# Reading substitutions in a nanobody against a bacterial killer protein

A phenylalanine on a strand, near helices bearing several arginines, marks the site studied here. The target is a bacterial plasmid maintenance system killer protein, possibly one domain of it, and the binder is a nanobody. Every structure and outcome below is computed, and none comes from a laboratory measurement.

Target: MSAPPFELLFTTEAEKVIVDLRSQQQFASKFKKVRKALRLLEQEGPRHPGSHSHDDKSVPGPEGATLWESYVENRTPSAWRIWWIYGPGEGQLTIVTIGPHP

Starting nanobody: QVQLQESGGGLVQAGGSLRLSCAASGTNLMFQSMGWYRQAPGKQREWVAGISTTDITKYADFVKGRFTISRDNAKNTVFLQMNSLKPEDTAVYYCNRIRFNNGRAEGPWGKGTQVTVSS

Numbering is sequential along each chain rather than by an antibody scheme. Substitutions are always in the binder, and the residues they touch are the target's. Each mutant is built on and compared with the running best, initially the starting nanobody.

## T to W at position 53

T53, in CDR2, rests against target F10 and hydrogen-bonds to R35 through its backbone. How does a large aromatic ring fare here?

Result: Predicted affinity falls sharply. No reliable pose emerges, perhaps because tryptophan is too bulky for the space beside F10.

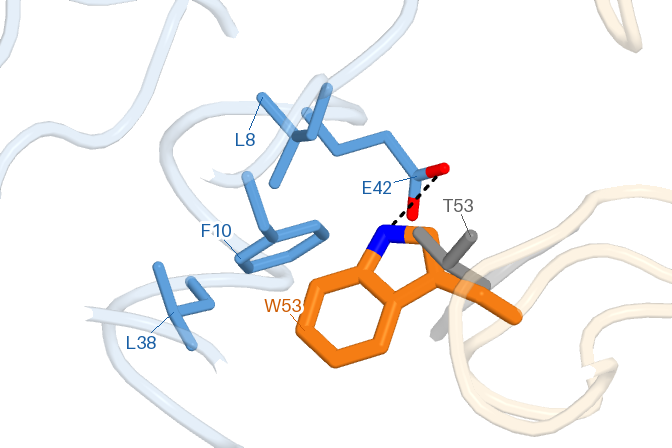
T to W at position 53 near target L8, F10, L38 and E42, with the old side chain gray, the new one orange and the target's residues blue. Only one of the repeated predictions is pictured each time, with dashes for its possible hydrogen bonds; the description keeps to bonds found in a majority of the models.

## N to K at position 28, M to D at 30, R to D at 99

In CDR1, N28 grazes target V19, while M30 lies against I18, R22 and F31. R99, in CDR3, contacts E7. What does this rearrangement of charge do?

Result: Predicted binding is much weaker. D30 forms a salt bridge with R22, but K28, now against V19, sits near that same positive charge, and D99 approaches negative E7. Binder I56 also loses R39. Repulsion may outweigh the new bridge, though no single substitution can be blamed.

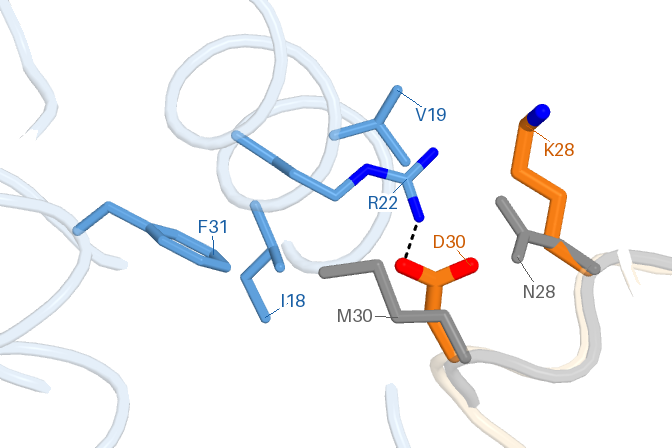
M to D at position 30 and N to K at 28, with target I18, V19, R22 and F31.

## N to V at position 101

N101, in CDR3, hydrogen-bonds to the backbone of target P5. Can a nonpolar side chain stand in?

Result: The substitution is predicted to be tolerated, leaving the running best in place. V101 only brushes E7, so the hydrogen bond seems dispensable.

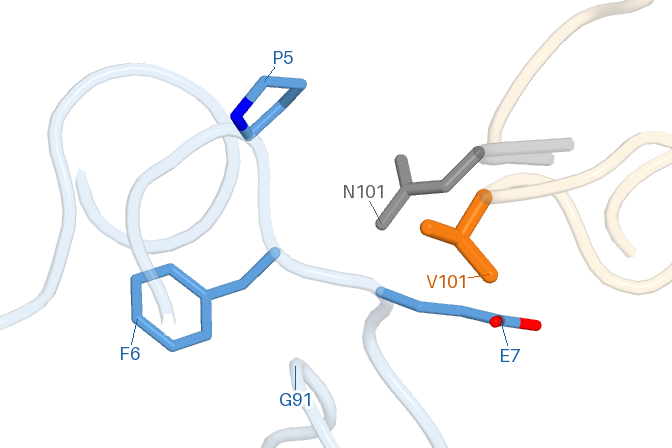
N to V at position 101, with target P5, F6, E7 and G91.

## T to A at position 54

T54, in CDR2, nestles against target L38, R39 and E42, hydrogen-bonding to E42 and, through its backbone, to R39. Is a methyl group enough?

Result: Alanine is predicted to destabilize the complex greatly. It keeps the R39 backbone bond but loses L38 and the hydrogen bond to E42, while binder N101 lets go of P5. Threonine probably fills this spot more completely.

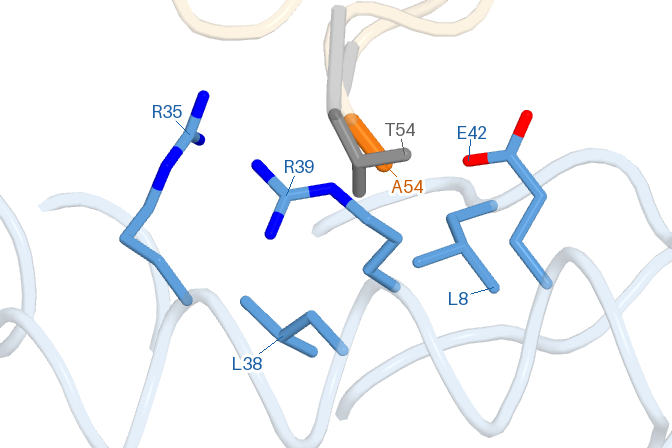
T to A at position 54, with target L8, R35, L38, R39 and E42.

## M to G at position 30

M30 covers target I18, R22 and F31. What happens without its side chain?

Result: Predicted affinity is essentially unchanged, and M30 stays. G30 makes no lasting contact, but binder N73 now meets R22, which may compensate.

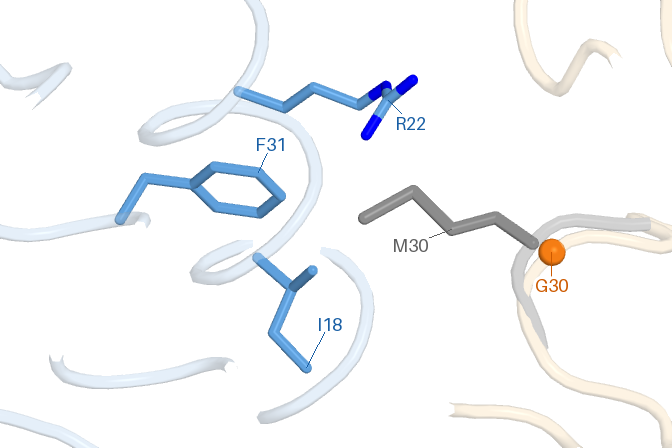
M to G at position 30, with target I18, R22 and F31.

## T to A at position 53, D to G at 55, I to Y at 56

Within CDR2, T53 touches target F10 and R35, D55 forms a salt bridge with R35, and I56 leans on R39 and Q43. How does the loop take two smaller residues and one larger?

Result: The combination is predicted to impair binding. Y56 keeps isoleucine's partners, but A53 and G55 only skim the target, and binder M30 loses I18. Lost packing and the missing salt bridge could both contribute.

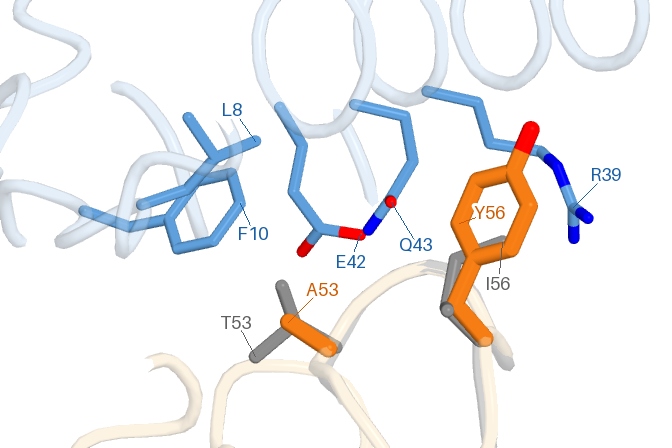
I to Y at position 56 and T to A at 53, with target L8, F10, R39, E42 and Q43.

## T to V at position 53

T53 sits against target F10, its backbone bonded to R35. What follows from exchanging its hydroxyl for a methyl?

Result: Predicted affinity rises, and this mutant becomes the running best. V53 retains F10, though not the R35 bond. Valine has threonine's branched shape, and its nonpolar surface probably suits the aromatic ring better.

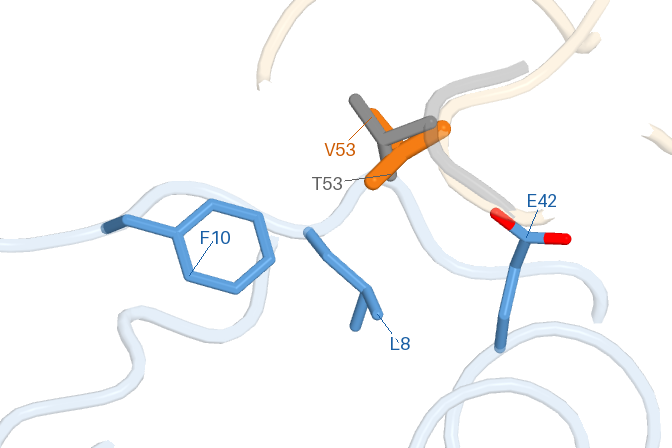
T to V at position 53, with target L8, F10 and E42.

## F to A at position 31, N to V at 101, N to S at 102

Binder F31, in CDR1, spans target F10, E15, I18 and V19. In CDR3, N101 touches P5 and hydrogen-bonds to both P5 and E7, while N102 has no stable partner. What comes of changing both loops?

Result: Together the substitutions are predicted to stabilize the complex, and all three are carried forward. A31 contacts E15 and I18, V101 lies against P5 and E7, and the backbones of V101 and S102 both bond to E7. Binder N28 and M30 settle on V19, and M30's backbone bonds to R22, while S52 and T54 release E42. The nanobody seems to reseat itself, but the credit cannot be divided.

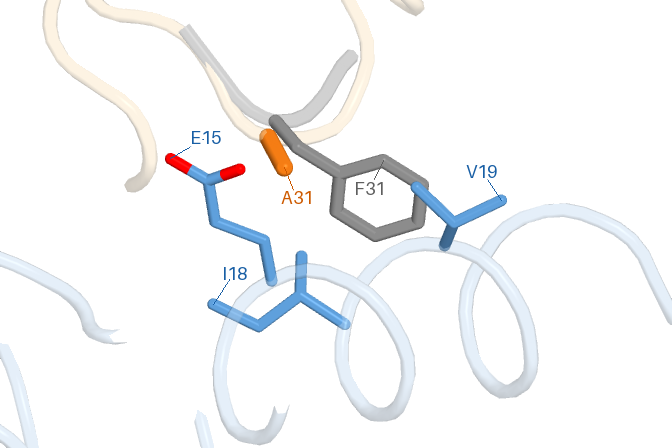
F to A at position 31, the old binder laid onto the new pose, with target E15, I18 and V19.

## S to G at position 52

S52, in CDR2, now has no persistent contact with the target. Does its side chain matter?

Result: Glycine is predicted to be advantageous and joins the running best. It makes no steady contact either, but binder D55 gains packing against R35 and F100 against E42, while the M30 bond to R22 and a T54 contact with R35 disappear. The effect is presumably indirect, perhaps through the loop's shape.

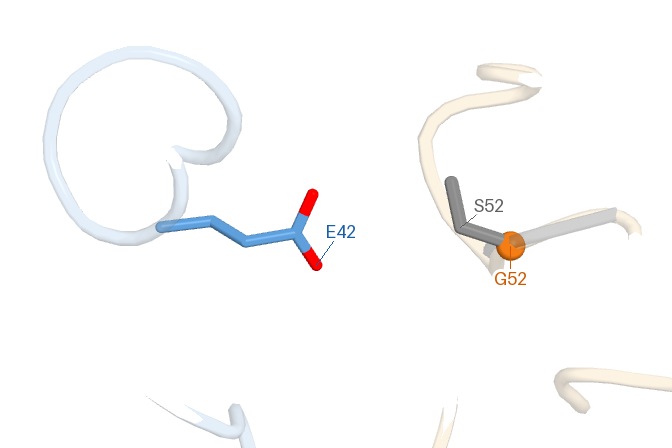
S to G at position 52, with target E42.

## T to M at position 54

T54 contacts target L38 and R39, its backbone still bonded to R39. How does a longer, nonpolar chain compare?

Result: Methionine is predicted to be highly damaging. The complex cannot be modelled with confidence, possibly because the side chain overfills the space.

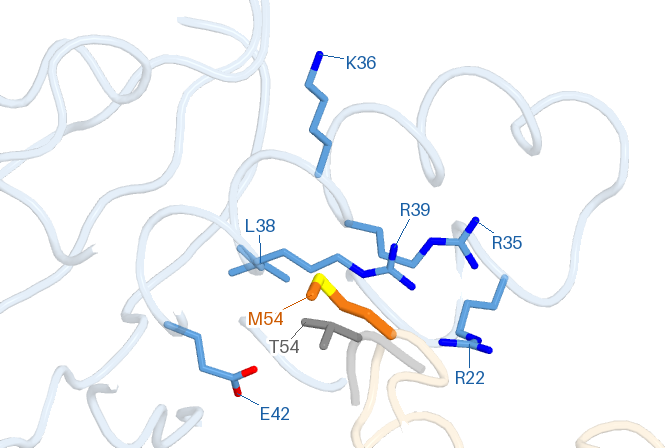
T to M at position 54, laid onto the earlier design's pose, with target R22, R35, K36, L38, R39 and E42.

## T to E at position 54

T54 lies against target L38 and positively charged R39. Does an acid suit these neighbors?

Result: Predicted affinity drops steeply, with no dependable pose. Taken with alanine and methionine, this suggests that threonine's compact, branched shape matters more than a possible charge pair.

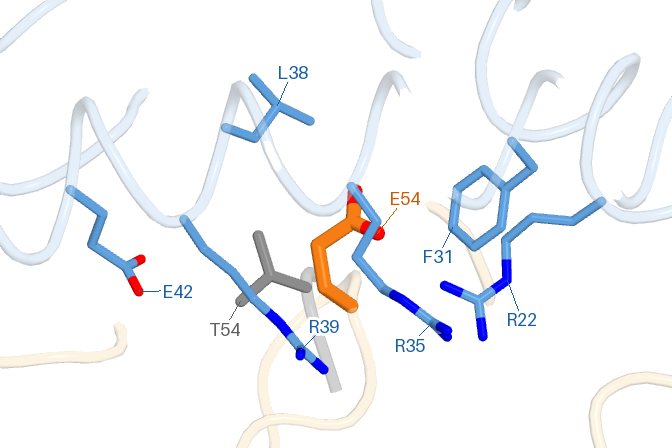
T to E at position 54, laid onto the earlier design's pose, with target R22, F31, R35, L38, R39 and E42.

## V to M at position 53

V53 now touches target F10 and I18, and its backbone bonds to R22. What does extra length do?

Result: It is predicted to impair binding severely. M53 keeps only F10, and binder Q32 loses a hydrogen bond to E15. The longer chain may push the neighboring loops out of place.

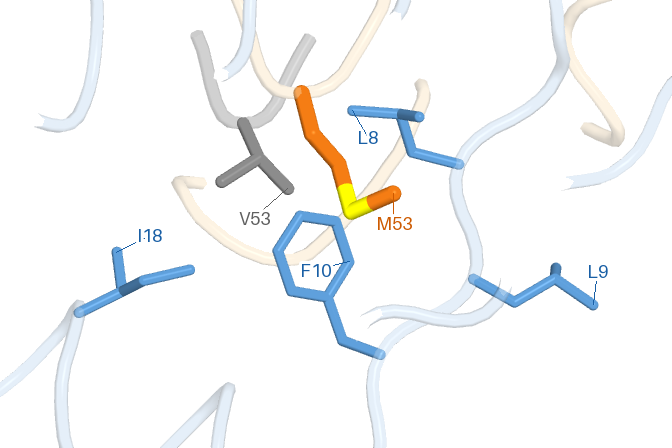
V to M at position 53, with target L8, L9, F10 and I18.

## V to A at position 53

V53 bridges target F10 and I18. What if its branches are trimmed away?

Result: Predicted binding is far weaker, and the pose becomes uncertain. Alanine probably leaves a gap, so this position appears to need a closely matched size.

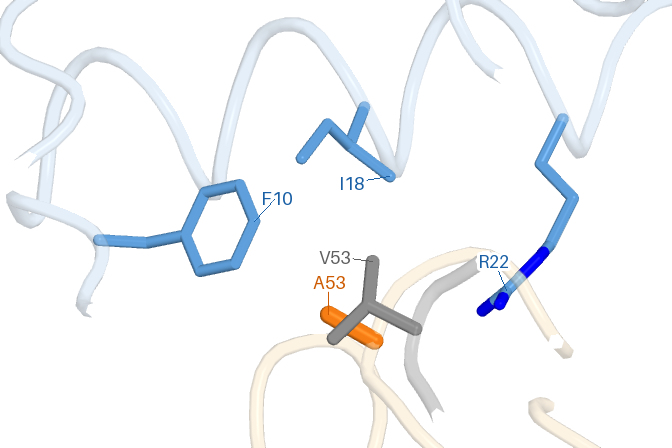
V to A at position 53, with target F10, I18 and R22.

## I to V at position 56

I56 rests on target R39 and Q43. Does one carbon fewer make a difference?

Result: Predicted affinity holds about level, and the running best keeps I56. V56 retains R39 alone, suggesting that Q43 contributes little.

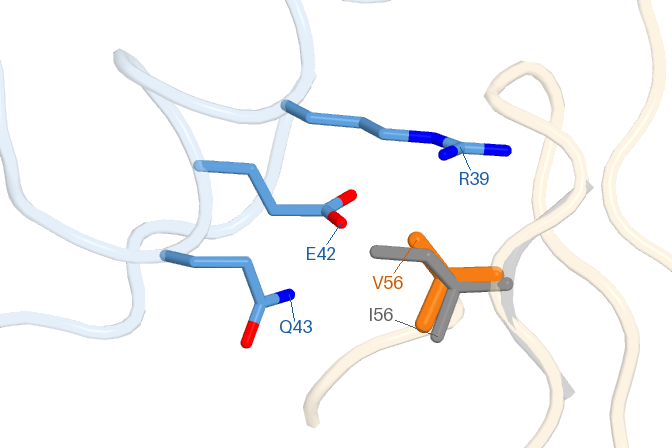
I to V at position 56, with target R39, E42 and Q43.

## D to T at position 55

D55 lies against target R35 and now forms salt bridges with both R22 and R35. Can a neutral polar residue serve?

Result: Threonine is predicted to destabilize the complex strongly, and no trustworthy pose is found. The likely cost is leaving two arginines without their shared counter-charge.

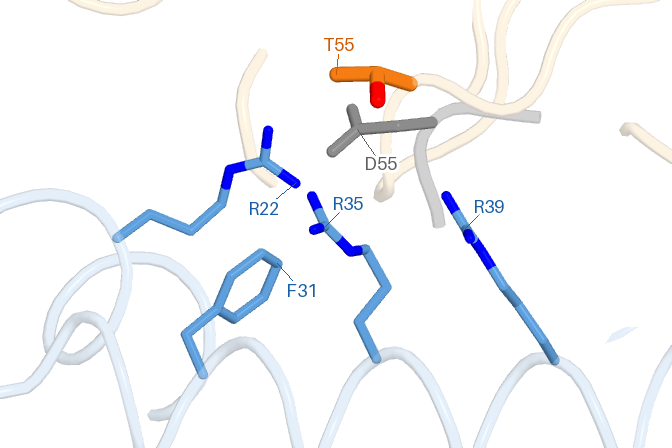
D to T at position 55, laid onto the earlier design's pose, with target R22, F31, R35 and R39.

## R to E at position 99

R99 lies along target E7 and L9. What does reversing its charge do?

Result: Predicted affinity plunges, and the nanobody's placement is unresolved. Repulsion from E7 is plausible, echoing the earlier mutant that carried D99.

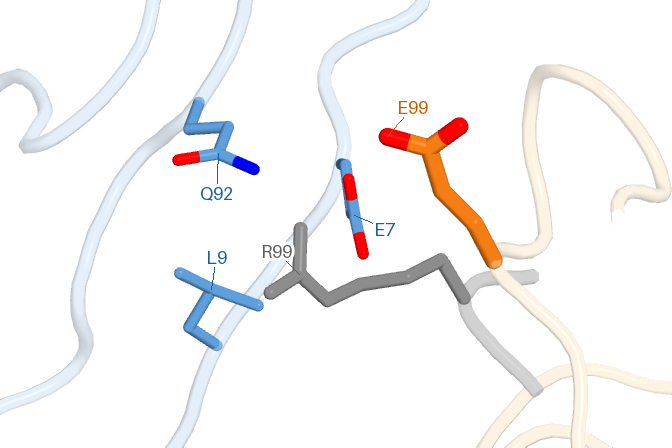
R to E at position 99, with target E7, L9 and Q92.

## S to M at position 102

S102 hydrogen-bonds to target E7 through both backbone and side chain. How does a larger, nonpolar residue fare?

Result: The substitution is predicted to be very damaging, yielding no credible pose. Methionine lacks serine's hydroxyl and may also crowd the backbone away from E7.

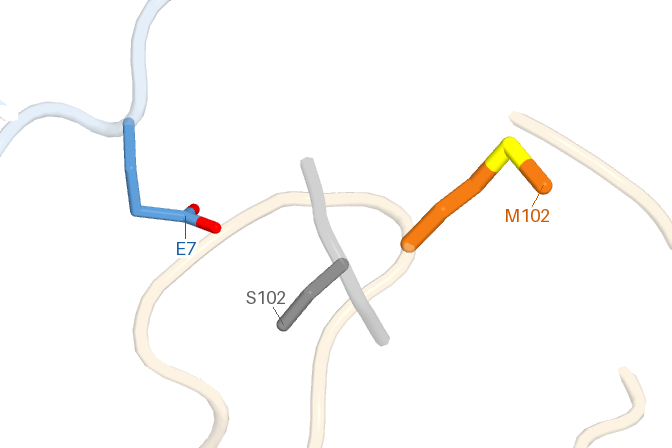
S to M at position 102, laid onto the earlier design's pose, with target E7.

## What the target wants from a binder

The best design overall carries A31, G52, V53, V101 and S102. Its predicted binding is much stronger than the starting nanobody's, and its interface is modelled with confidence.

Final nanobody: QVQLQESGGGLVQAGGSLRLSCAASGTNLMAQSMGWYRQAPGKQREWVAGIGVTDITKYADFVKGRFTISRDNAKNTVFLQMNSLKPEDTAVYYCNRIRFVSGRAEGPWGKGTQVTVSS

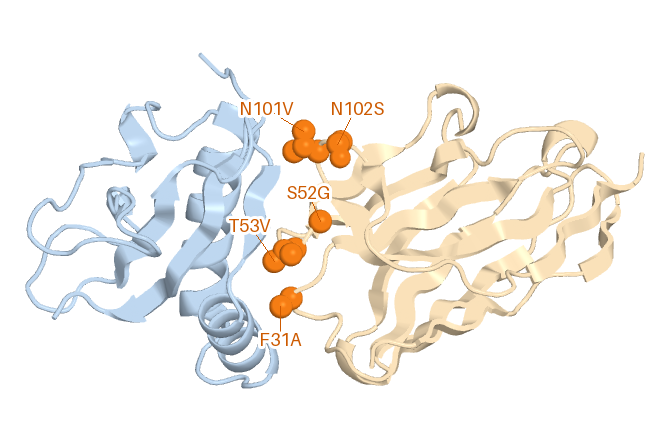
The whole final complex, target pale blue and binder pale orange, with side chains that differ from the start as orange spheres.

In CDR2, the predictions favor close fit: valine at 53 against target F10 and I18, threonine at 54 against L38 and R39, and aspartate at 55 pairing with R22 and R35. Glycine is preferred to serine at 52, and either isoleucine or valine serves at 56.

In CDR3, they favor arginine at 99 beside target E7 and L9, backbone hydrogen bonds from positions 100 to 102 to E7, and a small polar residue at 102. CDR1 seems more forgiving: position 30 tolerates glycine in the starting design, and alanine at 31 fits as part of a combined change.

The predictions argue against larger or smaller side chains at 53 and 54, removing the charge at 55, an acid at 99, and nonpolar bulk at 102.